# A nanobody interface with an Lrp family regulator

The target is a DNA-binding Lrp family transcriptional regulator from Rhizobiaceae, or possibly one domain of it: MKPIFVQLQCAPGKTYEVADAIYKKEIVSEMYSTSGDYDLLIKVYVEEGEDIGKFINDNIATVPGISRSLTTLTFNAF

The starting binder is a nanobody of 124 residues: QVQLVESVGGLVQPGDSLRLSCAASGPTDGVMATAWFRQVPGKEREFVSHITIGGYAKYADSVEGRFTISRDSAKRTVYLQMNTLAPEDTAAYYCAASEVLTPKGLRPEVYGSWGQGTLVTVSS

In silico complex, binder last:
């Protein structure tokens, strides 16, 4: 399994509701609130060969209150 | 650094109730979860409960149905209502805060800030 990172920008006042909704899906390895252009940073482990786009659509994009998302794939840990 | 202060515990009888509070001060903006742990001398700290910044609560099996965790964001305070106390609930109770939400949030090492602890004794 390899980690991917997802950053979410949430609608005003919705960050904690979004965080709890995603946390309840039990897919998250770690989730942080962040400063800057995004509000949440999420680490998720995904099976190699899994359709990451479908995974995001099914588990993240369905949550109301998300304005933007950015998914970062990883290659190697150092 | 986030500072956490627990309320004074106490000595109670079996079947009694007690409410603990954990007041947070300092830079709380990054706190994602607040938890209660308990420890009997000579044993490892045991997870009791945690509550997310959004209000979602989880409990250890041994306390579910008897204990309730809640938060008051205006007061920056988390509460643990302990009902139907039994002698096995006797321990030092610690509140702790984490800047991360993780399924591993039952583990003490996830929490970077800790209170001093407060003793709860349930007489046998």
């Amino acid at each position: 399994m390899k980690p991917i990172f997802v950053q979410l920008q949430c609608a005003p006042g919705k960050t904690y509701e979004v965080a709890d909704a995603i946390y309840k899906k039990e897919i998250v390895s770690e989730m942080y609130s962040t400063s800057g252009d995004y509000d949440l940073l999420i680490k998720v482990y995904v099976e190699e060969g899994e359709d990451i786009g479908k995974f995001i659509n099914d588990n993240i994009a369905t949550v109301p209150g998300i304005s933007r998302s950015l998914t970062t794939l990883t290659f190697n840990a150092f | 650094q986030v500072q956490l202060v627990e309320s004074v515990g106490g000595l109670v009888q079996p079947g009694d109730s007690l409410r603990l509070s954990c007041a947070a001060s300092g830079p709380t903006d990054g706190v994602m979860a607040t938890a209660w742990f308990r420890q009997v001398p000579g044993k490892e700290r045991e997870f009791v409960s945690h509550i997310t910044i959004g209000g979602y609560a989880k409990y250890a099996d041994s306390v579910e149905g008897r204990f309730t965790i809640s938060r008051d964001s205006a007061k920056r305070t988390v509460y643990l209502q302990m009902n139907t106390l039994a002698p096995e609930d006797t321990a030092a109770y610690y509140c702790a805060a984490s800047e991360v939400l993780t399924p591993k949030g039952l583990r003490p090492e996830v929490y970077g800030s800790w209170g001093q602890g407060t003793l709860v004794t349930v007489s046998s």

The site on the target comprises a helical face (Tyr16, Asp20, Tyr23, Lys24), a loop (Glu26, Val28) and strand residues (Ser29 to Ser33, Leu40). The binder initially sets CDR2 against the helix, CDR1 against the strand, and CDR3 along the strand, the loop and target Tyr23. Numbering is sequential along each chain and follows no antibody scheme.

All structures and outcomes here are computed predictions, and none comes from an assay. Each step mutates the best design so far, called the incumbent, and only improvements are carried forward.

## CDR3 at the target loop, and neighbouring CDR2

The first step, Pro103 to Asn, greatly strengthens the predicted interaction and is kept. Proline rests against target Val28 and Ser29, whereas asparagine stays against Val28 and forms a hydrogen bond with it, backbone to backbone. Binder Val100 also gains contact with target Met31. Proline lacks an amide hydrogen, so supplying one plausibly helps the chains pair.

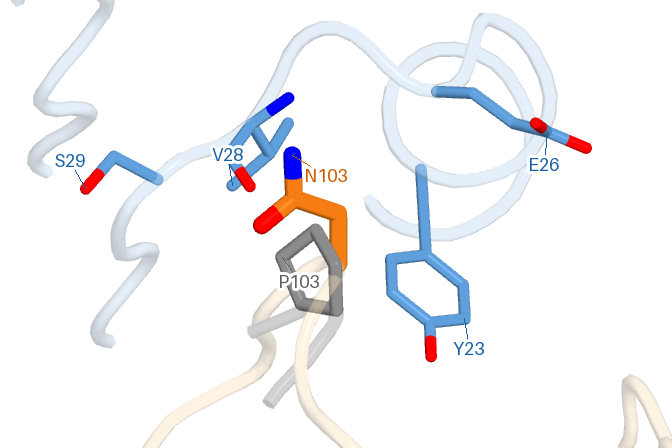
Pro103 to Asn near target Tyr23, Glu26, Val28 and Ser29, with the old side chain gray, the new one orange and the target blue. These views use one predicted model apiece and draw its polar contacts as dashes; the description keeps to bonds found in a majority of the models.

For Lys58 to Phe, the computed verdict is detrimental. Lysine lies against target Tyr23, while phenylalanine finds no lasting contact. The flexible chain may reach a surface that a rigid ring cannot.

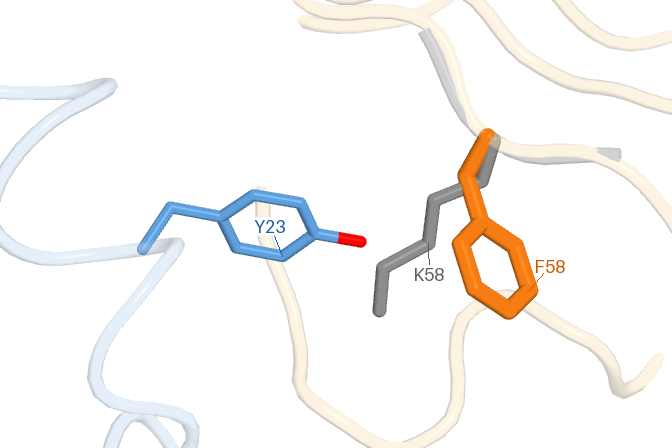
Lys58 to Phe beside target Tyr23.

Ile53 to Ala with Thr102 to Ser improves predicted binding, and both join the incumbent. Alanine meets target Tyr16, as isoleucine does. Serine keeps the hydrogen bond to the backbone of target Ser29, although the bond from its own backbone to target Tyr23 is absent. These contacts do not explain the gain, and neither mutation can be credited alone.

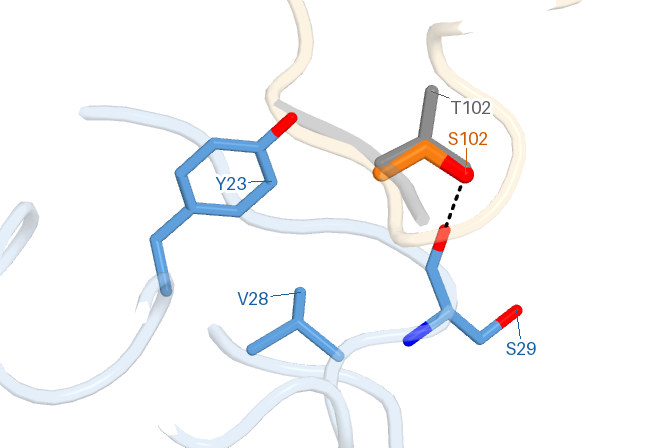
Thr102 to Ser with target Tyr23, Val28 and Ser29.

With Gly54 to Ala and Ser102 to Asn, modelled affinity declines sharply. In the incumbent, the glycine grazes target Tyr16 and Asp20, and the serine bonds to target Ser29. The variant cannot be placed reliably, so crowding by either larger side chain is only a possibility.

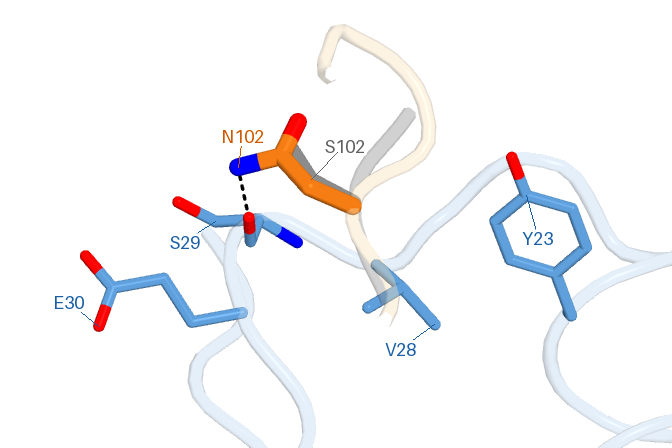
Ser102 to Asn with target Tyr23, Val28, Ser29 and Glu30.

Here Asn103 to Pro greatly lowers predicted binding. Asparagine contacts target Glu26 and Val28 and pairs with the Val28 backbone; proline returns to Val28 and Ser29 without that bond. This reversal supports the inference that main-chain pairing matters at this position.

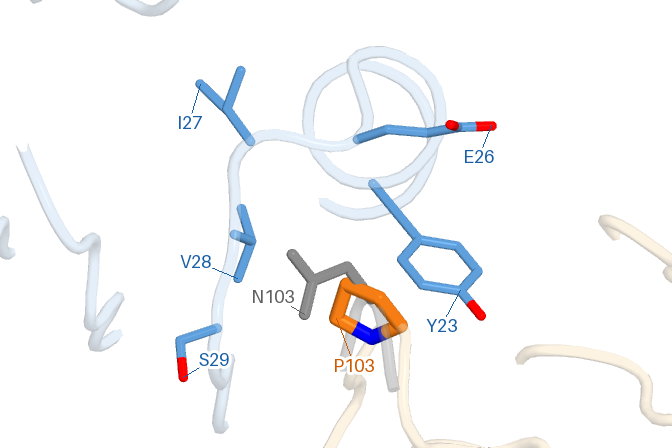
Asn103 to Pro with target Tyr23 and Glu26 through Ser29.

## The helical face and the adjoining strand

Tyr56 to Ile with Ser102 to Asp greatly weakens the predicted interaction. The tyrosine lies across target Asp20, Tyr23 and Lys24, with its backbone bonded to Asp20, whereas the variant has no dependable placement. Isoleucine may cover the helix poorly, and aspartate lacks the hydroxyl that serine offers to target Ser29.

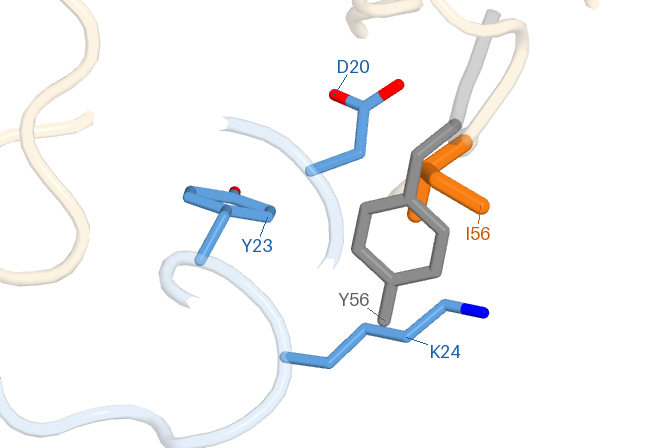
Tyr56 to Ile with target Asp20, Tyr23 and Lys24.

For Met32 to Phe with Ser102 to Pro, the computed verdict is strongly detrimental. Methionine fits against target Met31, Tyr32 and Ser33, and serine bonds to target Ser29, but the variant's contacts are uncertain. A rigid ring against the strand, or a proline that removes the hydroxyl and constrains CDR3, could be responsible.

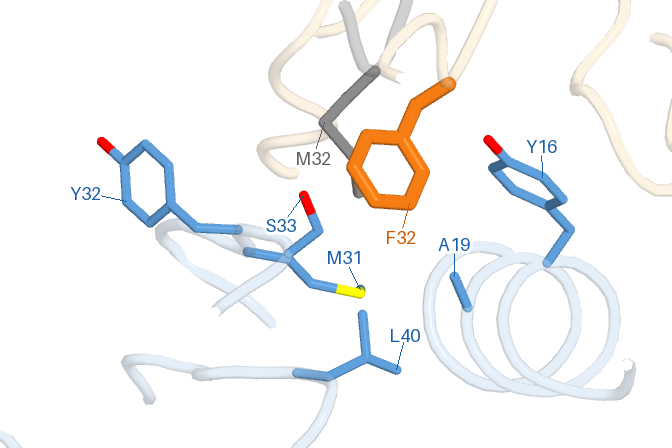
Met32 to Phe with target Tyr16, Met31, Tyr32, Ser33 and Leu40.

Thr52 to Ile with Gly54 to Arg severely impairs predicted binding. Threonine hydrogen bonds to target Asp20 and leans on Tyr23, while glycine skims the helix. No convincing arrangement emerges for the variant. Isoleucine cannot form that side-chain bond, and arginine may be too bulky despite a charge complementary to Asp20.

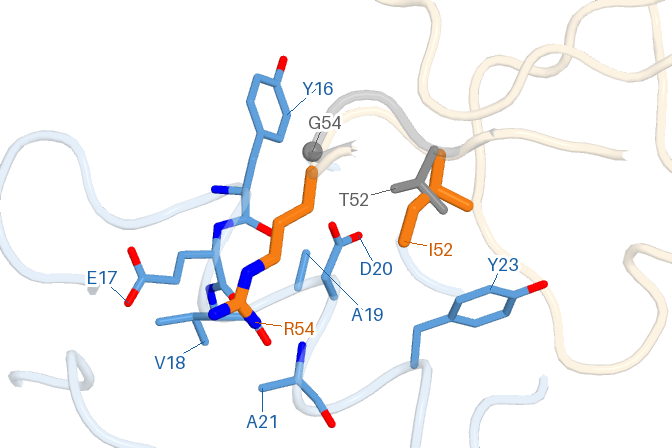
Thr52 to Ile and Gly54 to Arg, laid onto the earlier design's pose, with target Tyr16, Asp20 and Tyr23.

With Tyr56 to Gly and Leu101 to Ala, modelled affinity falls steeply. Leucine spans the site, touching target Tyr23 and Met31 and pairing with the Met31 backbone, while tyrosine covers the helix. Both mutations remove much nonpolar surface, which may be why the variant finds no clear binding position.

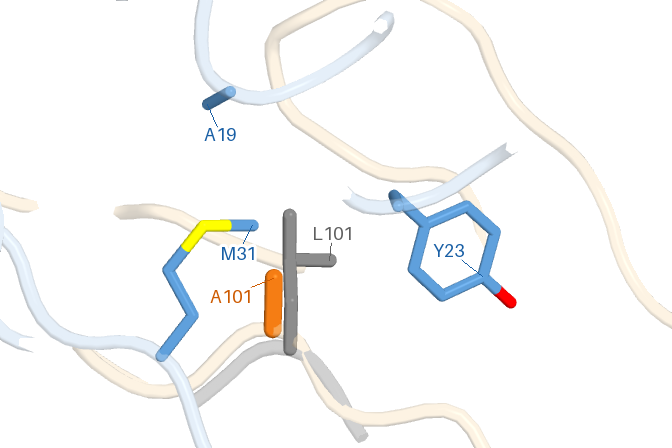
Leu101 to Ala with target Ala19, Tyr23 and Met31.

Here Met32 to Tyr with Leu101 to Trp greatly lowers predicted binding. Both original side chains touch target Met31, and their aromatic replacements yield no trustworthy complex. Together with the previous step, this suggests a space suited to medium-sized side chains, although neither step isolates position 101.

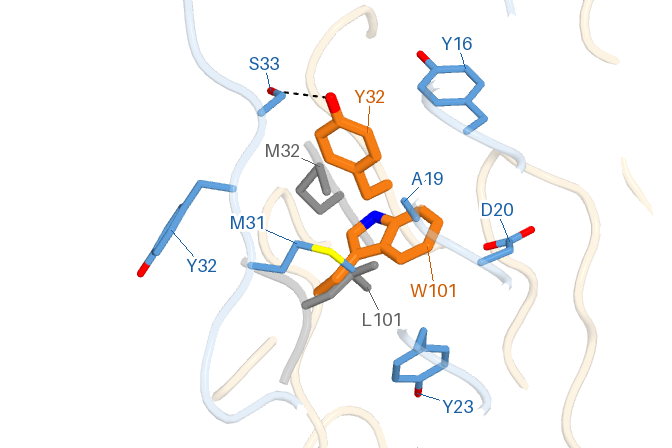
Leu101 to Trp and Met32 to Tyr with target Tyr16, Tyr23, Met31, Tyr32 and Ser33.

Thr52 to Val with Lys58 to Phe greatly weakens the predicted interaction. Both original residues meet target Tyr23, and the variant's placement is unresolved. Valine has threonine's shape but lacks the hydroxyl for target Asp20. That loss may add to the cost of Phe58, which is unfavorable alone in an earlier incumbent.

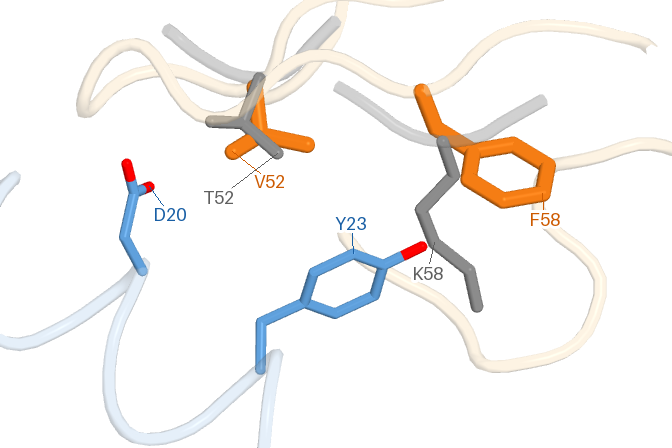
Thr52 to Val and Lys58 to Phe with target Asp20 and Tyr23.

For Tyr56 to Phe with Ser102 to Asp, the computed verdict is strongly detrimental. Phenylalanine preserves the tyrosine's helix contacts. Aspartate bonds through its backbone to target Tyr23 but loses the bond to Ser29, and binder His50 loses its hydrogen bond to Tyr23. Suspicion falls on position 102, though the mutations are not separated.

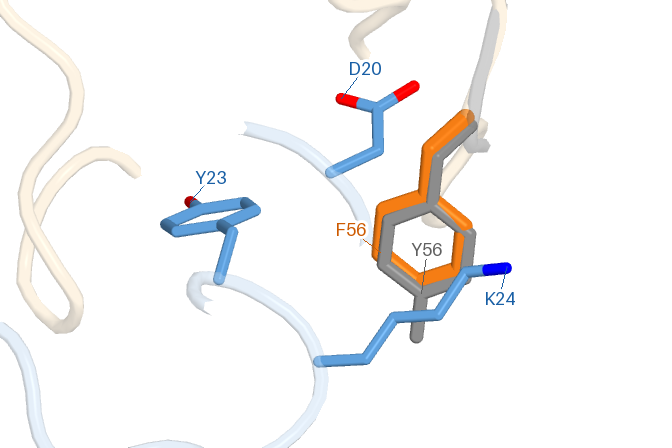
Tyr56 to Phe with target Asp20, Tyr23 and Lys24.

Met32 to Val severely impairs predicted binding. Valine holds none of methionine's contacts with target Met31, Tyr32 and Ser33, and binder Lys58 also leaves target Tyr23. Since the variants with rings here fare badly too, the position appears to need both reach and flexibility.

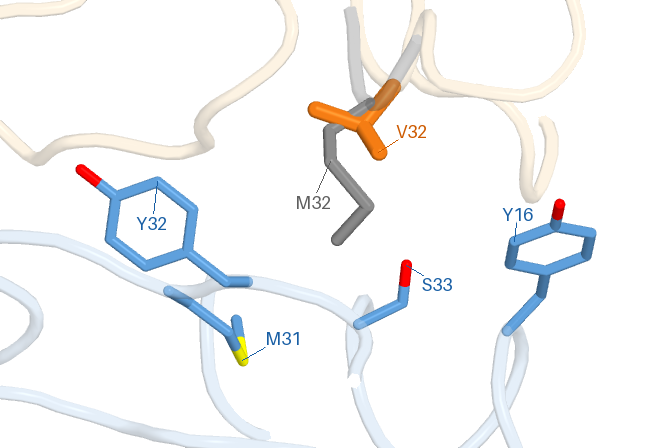
Met32 to Val with target Tyr16, Met31, Tyr32 and Ser33.

## CDR2 and CDR3 around target Asp20 and Tyr23

With Gly55 to His and Gly105 to Tyr, modelled affinity improves, and both enter the incumbent. Histidine only brushes target Asp20, as glycine does, and tyrosine adds a glancing contact with target Tyr23. Meanwhile, binder Asn103 shifts its backbone pairing and contact from target Val28 to Ser29. The benefit may come indirectly through CDR3 geometry and cannot be assigned to either mutation.

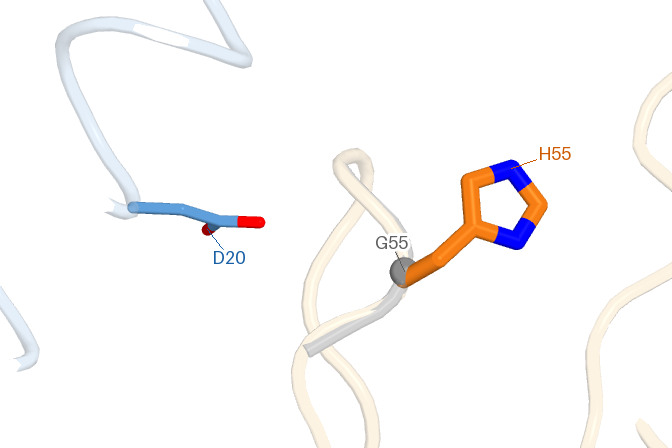
Gly55 to His beside target Asp20.

Here Tyr56 to Glu with Ser102 to Asn greatly lowers predicted binding. The incumbent's tyrosine covers the helix, and its serine now bonds to both target Tyr23 and Ser29; the variant has no reliable geometry. Glutamate may be repelled by target Asp20, and asparagine may fit the serine's place poorly.

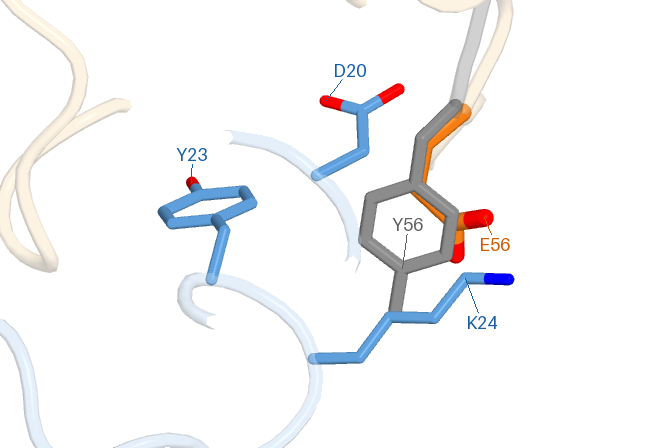
Tyr56 to Glu with target Asp20, Tyr23 and Lys24.

Tyr56 to Trp with Leu101 to Arg greatly weakens the predicted interaction. The binder docks differently: tryptophan meets target Glu30 and Met31 instead of the helix, and arginine meets target Tyr45, giving up leucine's pairing with Met31. The original arrangement probably cannot accommodate the added bulk or charge.

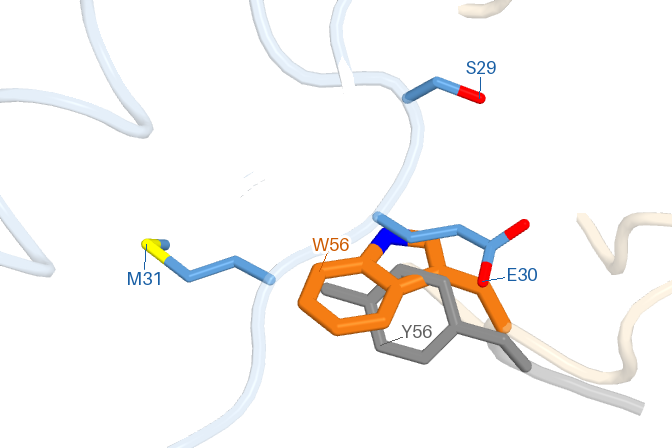
Tyr56 to Trp, with the old binder laid onto the new pose, near target Ser29, Glu30 and Met31.

For Ser102 to Asp with Asn103 to Leu, the computed verdict is strongly detrimental. Leucine retains the backbone pairing with target Ser29 and also touches Glu26 and Val28, while binder Lys58 gains a salt bridge to Glu26. Aspartate, however, loses serine's hydrogen bonds and sits near the like charge of target Glu30, which plausibly outweighs those gains.

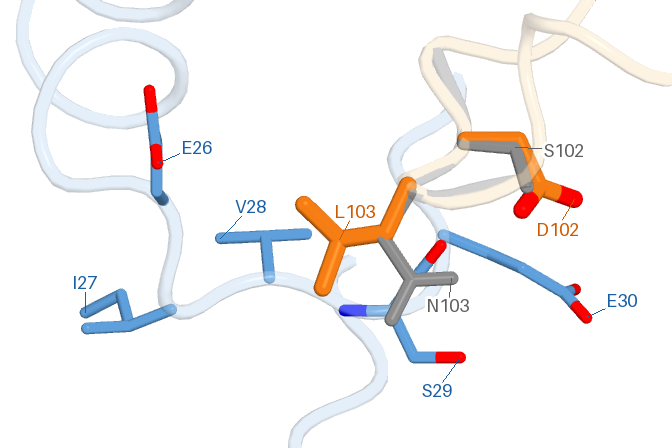
Asn103 to Leu and Ser102 to Asp with target Glu26 through Glu30.

Tyr56 to Leu with Tyr105 to Gln impairs predicted binding. Leucine still covers target Asp20, Tyr23 and Lys24 but loses the backbone bond to Asp20. Glutamine engages Tyr23 more fully than the tyrosine it replaces, yet binder Lys58 and Ser102 lose their contacts there. Binder Asn103 pairs with target Val28 instead of Ser29, and binder Val100 reaches target Met31. The lost helix contacts may account for the decline.

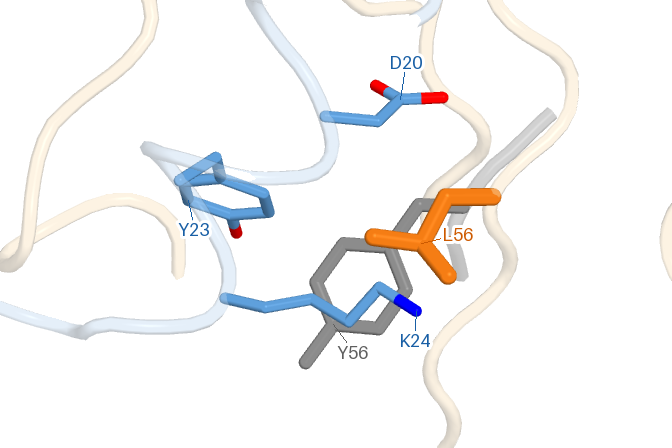
Tyr56 to Leu with target Asp20, Tyr23 and Lys24.

## The interface as a whole

The best design carries Ile53 to Ala, Gly55 to His, Thr102 to Ser, Pro103 to Asn and Gly105 to Tyr. It is predicted to bind far better than the start, and its interface is modelled with confidence.

Its sequence is: QVQLVESVGGLVQPGDSLRLSCAASGPTDGVMATAWFRQVPGKEREFVSHITAGHYAKYADSVEGRFTISRDSAKRTVYLQMNTLAPEDTAAYYCAASEVLSNKYLRPEVYGSWGQGTLVTVSS

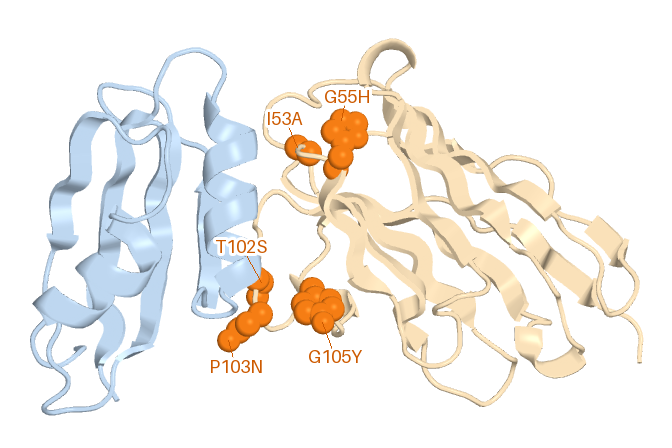
The final complex, with the target pale blue, the binder pale orange and the side chains that differ from the start as orange spheres.

Along the target strand, the predictions favor a binder whose CDR3 pairs with the target backbone, through Leu101 at Met31 and Asn103 at Val28 or Ser29, while Val100 rests on target Glu30 and Tyr32. They also favor a medium aliphatic side chain at binder position 101, a small hydroxyl at 102 and a long, flexible methionine at 32.

On the helix, they favor surrounding target Tyr23 with binder His50, Thr52, Tyr56, Lys58 and Leu101, while the Thr52 hydroxyl and Tyr56 backbone bond to target Asp20. Alanine at 53 suffices against target Tyr16.

The clearest substitutions to avoid, each examined alone, are proline at 103, valine at 32 and phenylalanine at 58. With less certainty, because the mutations come in pairs, the predictions also disfavor aspartate, asparagine or proline at 102, rings at 32, enlarging Gly54, removing the hydroxyl at 52, and replacing Tyr56 or Leu101.